# Side-chain replacements in a minibinder against a putative dihydroxyacetone kinase regulator

The surface that the binder covers lies toward the C-terminus of the target, a putative dihydroxyacetone kinase regulator. It is largely nonpolar and helical, bordered by loops and charged side chains, and two helices of the 63-residue minibinder lie against it. All structures and binding effects described here come from computation, not experiment.

Target sequence: MKYDLSKKMTIGASRTLHSLQNAMQSLLCKKSFEEIAVGELCEMAMLPRATFYNYFDDKYDLLEYCFMTVRDRLDSGYQDGGTCVQRMDTLMENCFDFLDENIEIVQAILKNNPPNLYLINQIRFYLLSNMSAVFQDNSDSHRFKVPRKMAANLYSQVILLILEWKYLDKEACSKTQAKEYLAQMVSGIDQK

Starting binder: MDEEEVAKVREAMQKVRDNVQKVLESASSSGDSGSAEAPRRMAERLLKSLDRSLEEYIEESNS

This is the structural model for those sequences.
């Protein structure tokens, strides 16, 4: 990513990034990511193209920034000292809450960005990568019947399945049912 | 690697496979028409990922 997120954000940078993020969200509600041009992003954000290129190399770079801001919201509520399993349960709940709070926007985005296109595939990749990182934090020195990398893959894939089932296939699935489904599917690998 | 350890991992992953199938069968019994096909397609993707993870584990234990 061209913009250095480790720096303290100025008020001007914060307003610019917020405007570009909102423009991306608005355009994703109307068309596929592939159809979005940088010019449209700039026009909707009311910014010159030169300003866009100060922060991002292209629309893919902006999309990555958008994923990072959603990730930061989803990571809220983590407790230090929680097991990796407990943190994954919290992450799944936070995903449900975020998607439900924004359900009309989510449905519009999914209507215009079907699962075989870039956006949804990139969301899958981003979620799987971030969930695998949760298991690499070995604070609880966990006890699986399988290697930790394999357990990470299993949990990540099952959570992704449940999310897609609820939001892509629009099946009725409460947070309570999602927790039950996750626990049932993964129960074969837990030693305790 | 240790053949006993590999056998334990295979057994655990087989239980996961069986549990995934049971959950999806239970959930899809409430759907009637084409809704059952999409959950099965997603399950196939999950099951393929599990098989690949197990194959990679076995290959690593043989080297």
């Amino acid at each position: 990513m061209k913009y250095d997120l480790s720096k303290k954000m100025t008020i001007g940078a914060s307003r610019t990034l917020h405007s570009l993020q909102n423009a991306m969200q608005s355009l994703l509600c109307k068309k596929s990511f592939e159809e979005i041009a940088v010019g449209e992003l700039c026009e909707m954000a009311m910014l010159p193209r030169a300003t866009f290129y100060n922060y991002f190399d292209d629309k893919y770079d902006l999309l990555e920034y958008c994923f990072m801001t959603v990730r930061d919201r989803l990571d809220s509520g983590y407790q230090d000292g929680g097991t990796c399993v407990q943190r994954m349960d919290t992450l799944m709940e936070n995903c449900f809450d975020f998607l439900d709070e924004n359900i009309e926007i989510v449905q519009a985005i999914l209507k215009n960005n079907p699962p075989n296109l870039y956006l949804i595939n990139q969301i899958r990749f981003y979620l799987l990568s971030n969930m695998s990182a949760v298991f690499q934090d070995n604070s609880d020195s966990h006890r699986f019947k399988v290697p930790r990398k394999m357990a990470a893959n299993l949990y990540s894939q099952v959570i992704l399945l449940i999310l897609e089932w609820k939001y892509l296939d629009k099946e009725a699935c409460s947070k309570t049912q999602a927790k039950e489904y996750l626990a049932q599917m993964v129960s074969g690998i837990d030693q305790k | 690697m240790d053949e006993e350890e590999v056998a334990k991992v295979r057994e655990a992953m087989q239980k996961v496979r069986d549990n995934v199938q049971k959950v999806l069968e239970s959930a899809s019994s409430s759907g009637d028409s084409g809704s059952a096909e999409a959950p099965r397609r997603m399950a196939e993707r999950l099951l393929k990922s599990l098989d690949r993870s197990l194959e990679e584990y076995i290959e690593e234990s043989n080297s």

Residues numbered above 100 belong to the target, and all others to the binder. Each design is built on and compared with the reference, the best design so far, and its replacements are carried forward only where stated.

## The middle of the two helices

The first design has glutamine in place of Val16, which rests on Leu154 and Gly188, and threonine in place of Ser49, which hydrogen-bonds to Asn153 and Gln157. Once these replacements are made, the predicted interaction is undermined. Gln16 bonds to the backbone of Met185, Gly188 and Ile189, but Thr49 loses both hydrogen bonds. That loss, or the cost of burying an amide, may be responsible.

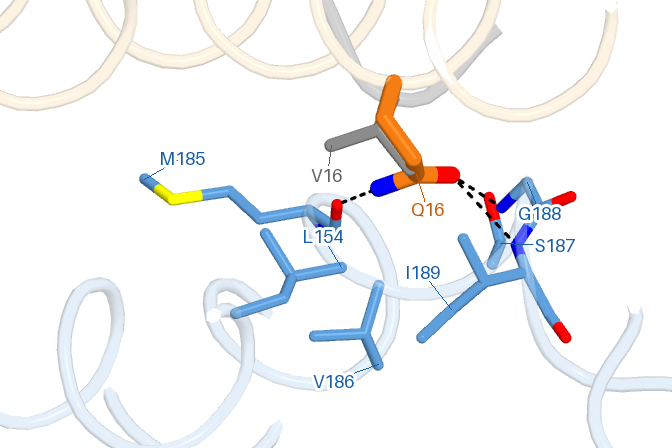
Glutamine in place of Val16 near Leu154 and Met185 to Ile189, with the old side chain gray, the new one orange and target residues blue. Each close-up shows one of several predicted models, with close polar atoms joined by dashes; the text counts only contacts that most of the models share.

The next design puts glutamine in place of Ser35 and tyrosine in place of Leu54, which only graze Glu171 and Met150, respectively. It is predicted to perform on par with the reference. Tyr54 settles on Met150 as Ser53 leaves it, perhaps an even exchange.

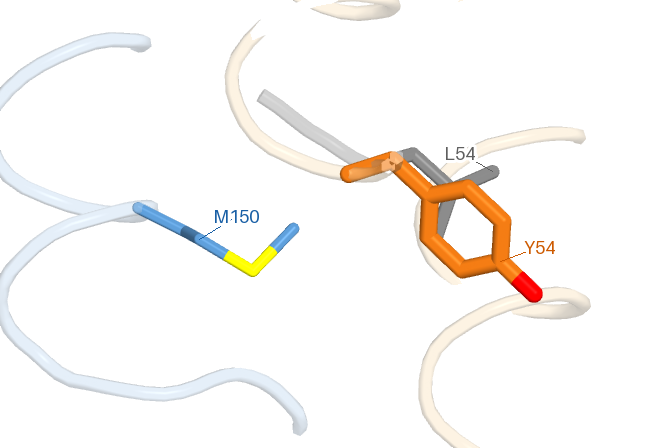
Tyrosine in place of Leu54, beside Met150.

Isoleucine in place of Val9, which touches Val146, Pro147 and Met150, comes with methionine in place of Val16 and glutamine in place of Leu46, which lies on Gln157, Val158 and Leu161. Predicted affinity is reduced. Met16 reaches Val158 and Ile189, but Ile9 leaves Val146 and Gln46 keeps only Leu161. A polar group probably suits this greasy stretch less well than leucine.

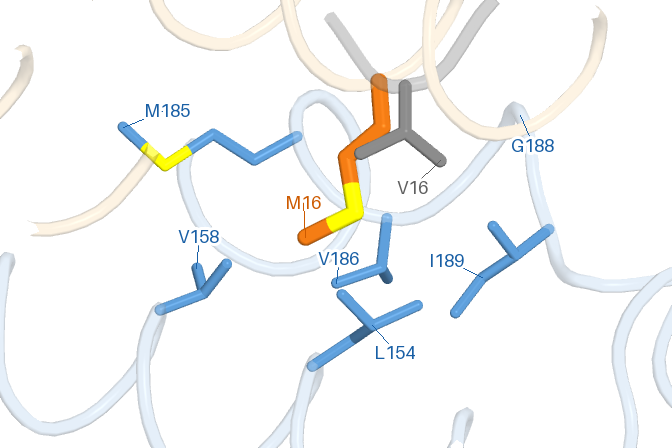
Methionine in place of Val16, with Leu154, Val158 and Ile189.

## The patch around Trp165

Were the binder to take proline in place of Val20 (on Met185), lysine in place of Leu24 (on Trp165) and methionine in place of Leu46, the expected result would be a severe loss of binding. No reliable complex emerges, so contacts offer no explanation. Proline may disrupt the first helix, and lysine would bring charge to a nonpolar site.

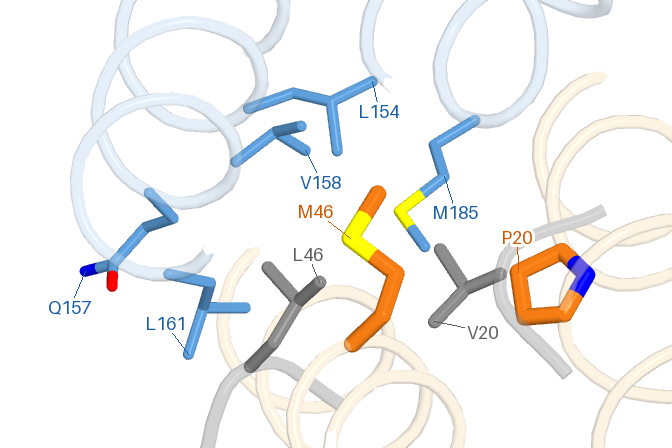
Methionine in place of Leu46 and proline in place of Val20, with Val158, Leu161 and Met185.

Phenylalanine in place of Leu24 accompanies lysine in place of Ala38 and glycine in place of Pro39, two residues that barely reach Asp169. Modelled binding improves, and this design becomes the reference. Phe24 spans Leu161, Trp165 and Met185, while Lys38 bonds to the Asp169 backbone and forms a salt bridge with Glu171. Fuller packing and complementary charge are both plausible causes.

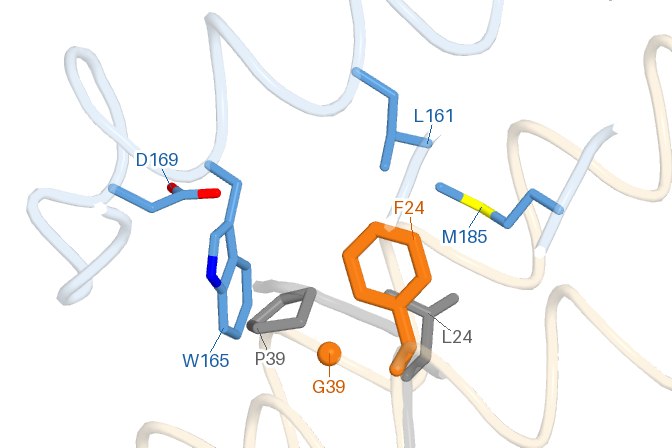
Phenylalanine in place of Leu24 and glycine in place of Pro39, with Leu161, Trp165, Asp169 and Met185.

Histidine in place of Phe24 is combined with tyrosine in place of Arg45, which pairs with Glu164, and glutamine in place of Glu60, just within reach of Lys149. Against the reference, predicted binding is judged worse. The smaller, more polar His24 retains only Trp165, the other two make no stable contact, and Lys38 loses its polar bonds. Reduced coverage of the patch probably contributes.

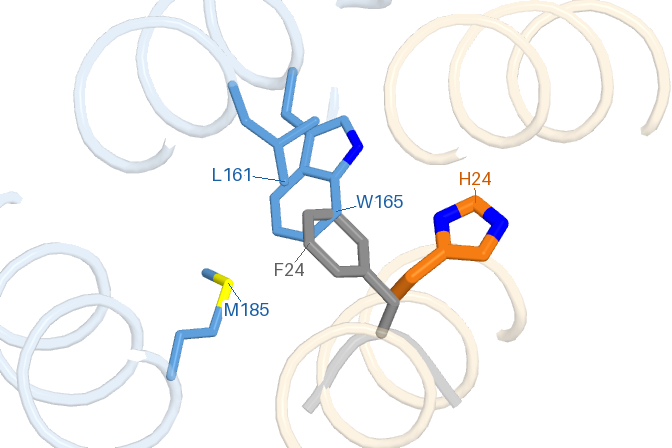
Histidine in place of Phe24, with Leu161, Trp165 and Met185.

With arginine in place of Lys15 (on Gly188), phenylalanine in place of Ala27 (on Trp165 and Tyr181) and threonine in place of Ser49 (on Gln157), the computed interaction is preserved. Phe27 and Thr49 keep the same partners, and Arg15 approaches the like-charged Lys145. Phe24 loses Trp165, so the added ring may merely redistribute packing.

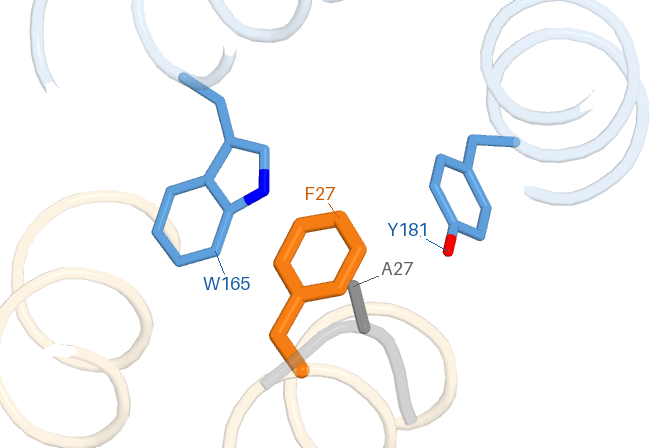
Phenylalanine in place of Ala27, with Trp165 and Tyr181.

Another design has tyrosine in place of both Phe24, on its nonpolar patch, and Leu50, on Leu154. It is predicted to perform far worse than the reference. Tyr24 keeps only Met185, Tyr50 barely reaches Met150, and Lys38 loses its polar bonds. These sites may lack room for a hydroxyl-bearing ring.

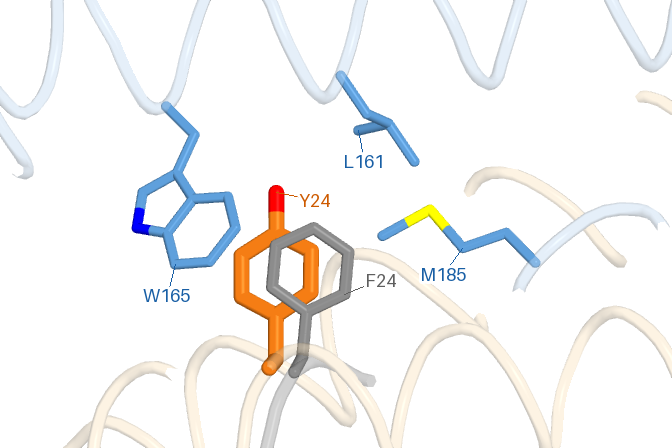
Tyrosine in place of Phe24, with Leu161, Trp165 and Met185.

## The Pro147 end and the central surface

Isoleucine in place of Val9 returns, now with glutamine in place of Met13; both old residues touch Val146 and Met150. Predicted affinity improves, making this the reference. Ile9 keeps valine's partners, Gln13 moves to Leu154, Glu5 meets Pro147, and Asn19 gains backbone hydrogen bonds to Met185 and Ser187. The first helix may simply seat better.

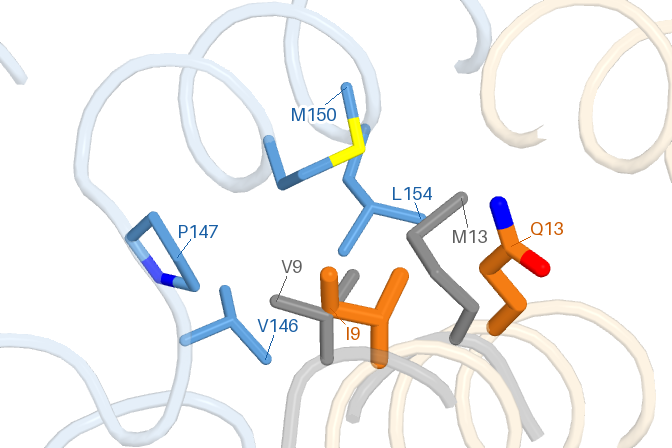
Isoleucine in place of Val9 and glutamine in place of Met13, with Val146, Pro147, Met150 and Leu154, the old binder overlaid on the new pose.

Glutamine in place of Glu5 (on Pro147), glycine in place of Lys8 (grazing Lys145 and Val146) and alanine in place of Val20 (on Leu161 and Met185) together yield no appreciable change in expected binding. Gln5 disengages and Ala20 keeps only Met185, while new hydrogen bonds from Ser29 to Glu171 may compensate.

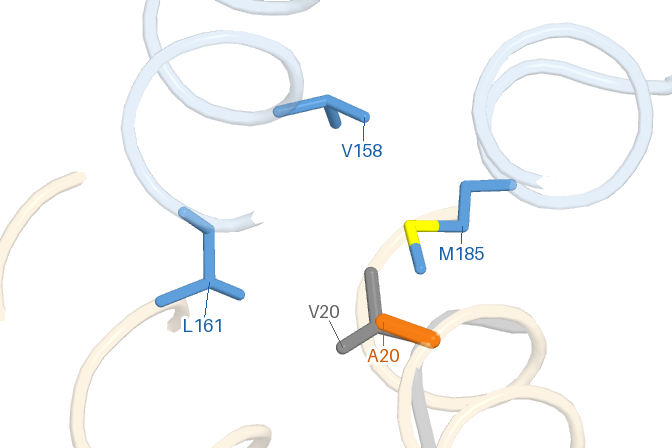
Alanine in place of Val20, with Val158, Leu161 and Met185.

Next come glutamine in place of Phe24, arginine in place of Lys38 (on Trp165 and Glu171) and phenylalanine in place of Tyr57 (on Pro147, Lys149 and Met150). Modelled binding worsens. Phe57 keeps its partners and Arg38 its salt bridge, whereas Gln24 touches only Trp165, making lost nonpolar packing the likeliest cause.

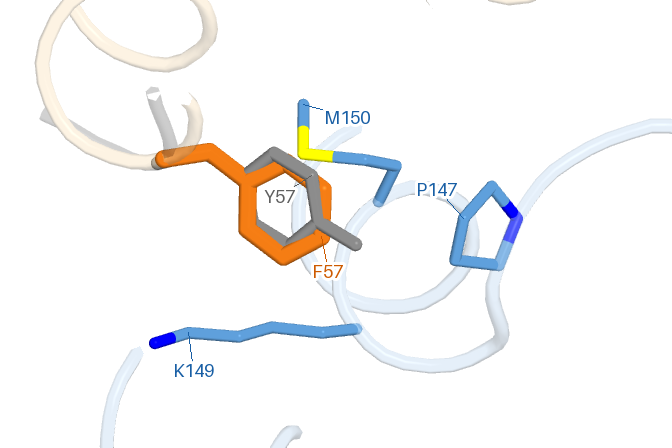
Phenylalanine in place of Tyr57, with Pro147, Lys149 and Met150.

Tryptophan in place of both Glu5 and Phe24 is paired with histidine in place of Ser49, which hydrogen-bonds to Gln157. Predicted binding is judged far worse. Both tryptophans gain partners, Trp24 adding Ile162, and His49 keeps the bond. However, Asn19 loses its backbone bonds to Met185 and Ser187, suggesting that the bulk displaces the first helix.

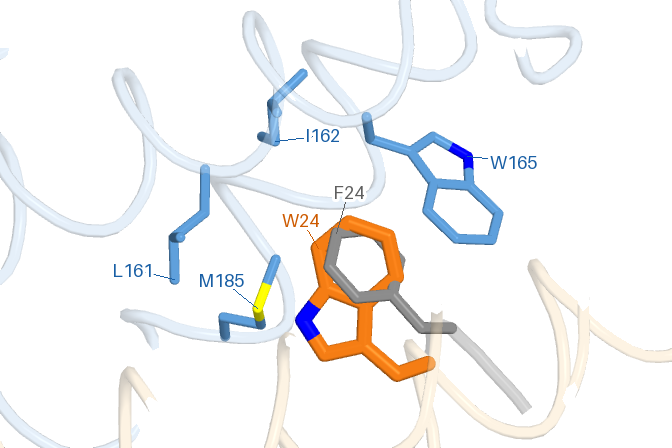
Tryptophan in place of Phe24, with Leu161, Ile162, Trp165 and Met185.

## The acidic edge and flanking loops

Tryptophan in place of Ala12, which grazes Val146, Leu154 and Ile189, joins valine in place of Met42 (on Leu161 and Trp165) and leucine in place of Arg45 (paired with Glu164). The predicted interaction is badly undermined. Trp12 lodges against Val146, Gly188 and Ile189, Val42 loses Trp165, and Leu45 has no stable partner. Crowding at position 12 and thinner packing at 42 could both contribute.

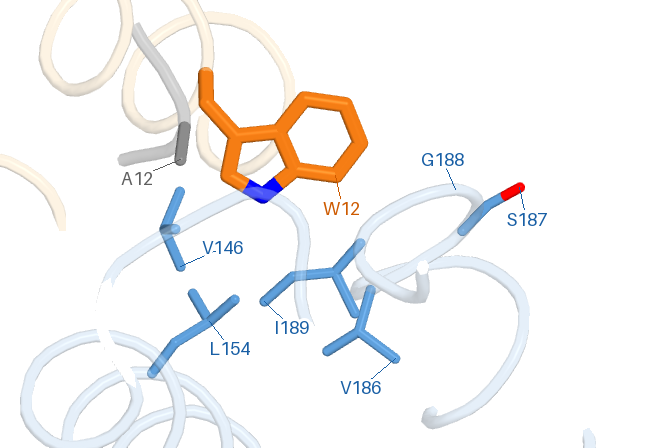
Tryptophan in place of Ala12, with Val146, Gly188 and Ile189.

A design with alanine in place of Val20, leucine in place of Lys38 and phenylalanine in place of Arg45 alters the contacts to Leu161, Glu171 and Glu164. It is predicted to perform worse than the reference. Leu38 lies on Trp165 and Asp169, Phe45 lies on Arg124, and both salt bridges disappear. Since Ala20 was tolerated earlier, lost charge pairing is the likelier cause.

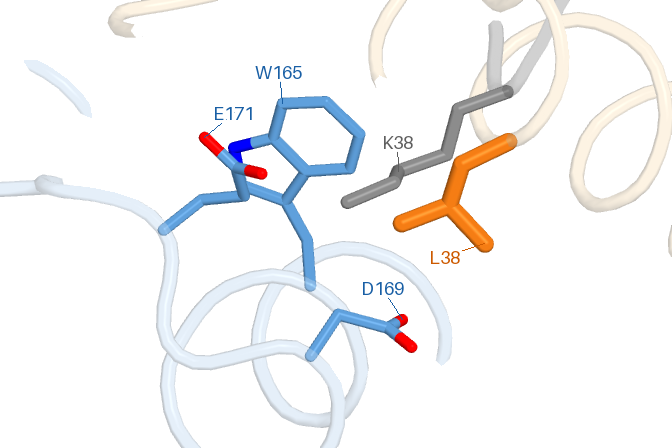
Leucine in place of Lys38, with Trp165, Asp169 and Glu171.

With methionine in place of Glu5 (on Pro147) and serine in place of Arg45 (paired with Glu164), predicted affinity is essentially unchanged. Met5 keeps Pro147, while Ser45 makes no lasting contact. The Arg45 salt bridge therefore seems dispensable, which points toward Lys38 in the previous design.

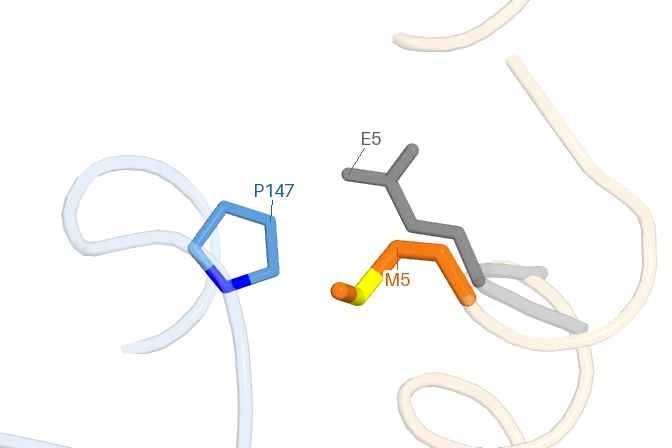
Methionine in place of Glu5, beside Pro147.

Glutamine in place of Asn19, which bonds to the backbone of Gln184, Met185 and Ser187, comes with serine in place of Ala27 (on Tyr181) and glutamate in place of Lys38. The expected result is a large loss of binding, with no dependable pose to inspect. Glu38 could repel Asp169 and Glu171, and the longer Gln19 could miss its backbone partners.

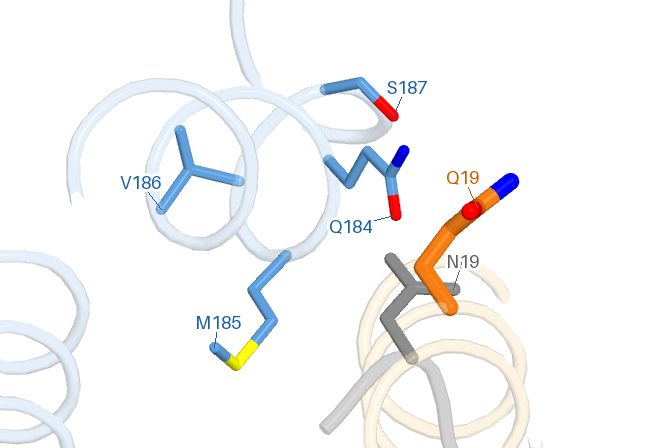
Glutamine in place of Asn19, with Gln184 to Ser187.

Methionine in place of both Ile9 and Phe24, with leucine in place of Tyr57, alters the packing around Pro147 and Trp165. Modelled binding worsens. Met24 keeps phenylalanine's partners, but Met9 loses Val146 and Leu57 barely reaches Lys149, so weaker packing at the Pro147 end may be responsible.

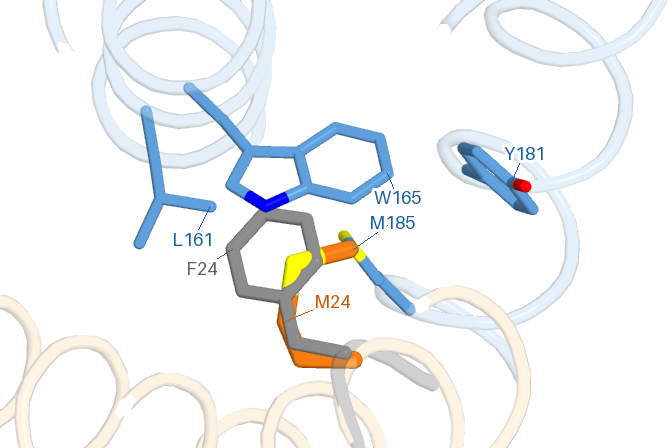
Methionine in place of Phe24, with Leu161, Trp165 and Met185.

Isoleucine in place of Val6 (off the interface), glutamine in place of Lys15 (grazing Ser187) and arginine in place of Ser49 (bonded to Gln157) are tested together. Predicted binding is judged better, and this becomes the reference. Ile6 stays clear of the target, Gln15 bonds to the Ser187 backbone and touches Gly188, and Arg49 lies along Gln157 to pair with Glu164. These polar gains presumably outweigh the proximity of Arg49 to the like-charged Arg124.

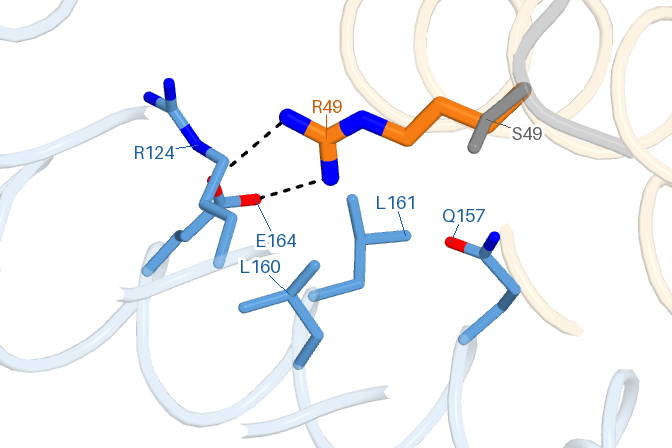
Arginine in place of Ser49, with Arg124, Gln157 and Glu164.

## The interface as a whole

That last design is the best overall, with a confidently modelled interface and far better predicted binding than the start. It carries Ile6, Ile9, Gln13, Gln15, Phe24, Lys38, Gly39 and Arg49.

Final binder: MDEEEIAKIREAQQQVRDNVQKVFESASSSGDSGSAEKGRRMAERLLKRLDRSLEEYIEESNS

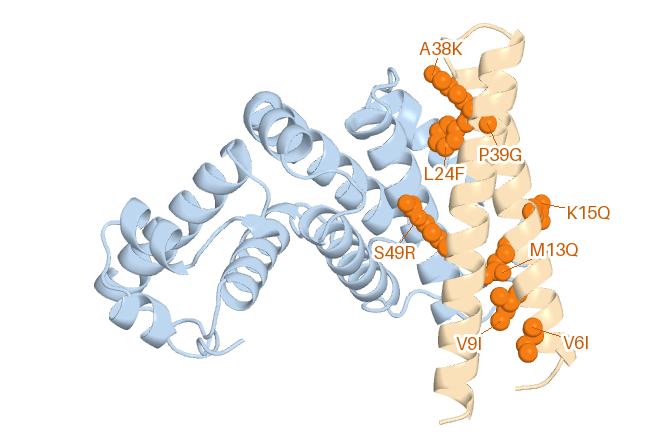
The final complex, with the target pale blue, the binder pale orange and side chains that differ from the start as orange spheres.

Because no replacement was tested alone, individual preferences remain inferences. The predictions favor a nonpolar core, with phenylalanine at binder position 24 against Leu161, Trp165 and Met185, supported by Val16, Met42, Leu46 and Leu50. Near Pro147 and Met150, they favor a branched side chain at 9 and an aromatic ring at 57. Around this core, they favor Asn19 and Gln15 bonding to the target backbone near Ser187, and positive charges at 38 and 49 facing Glu171 and Glu164. Positions 5 and 45 appear more tolerant.

The predictions disfavor polar side chains in the core, proline at 20, neutral or negative replacements for Lys38, and bulkier rings at 12, 24 and 50, even where these touch more of the target.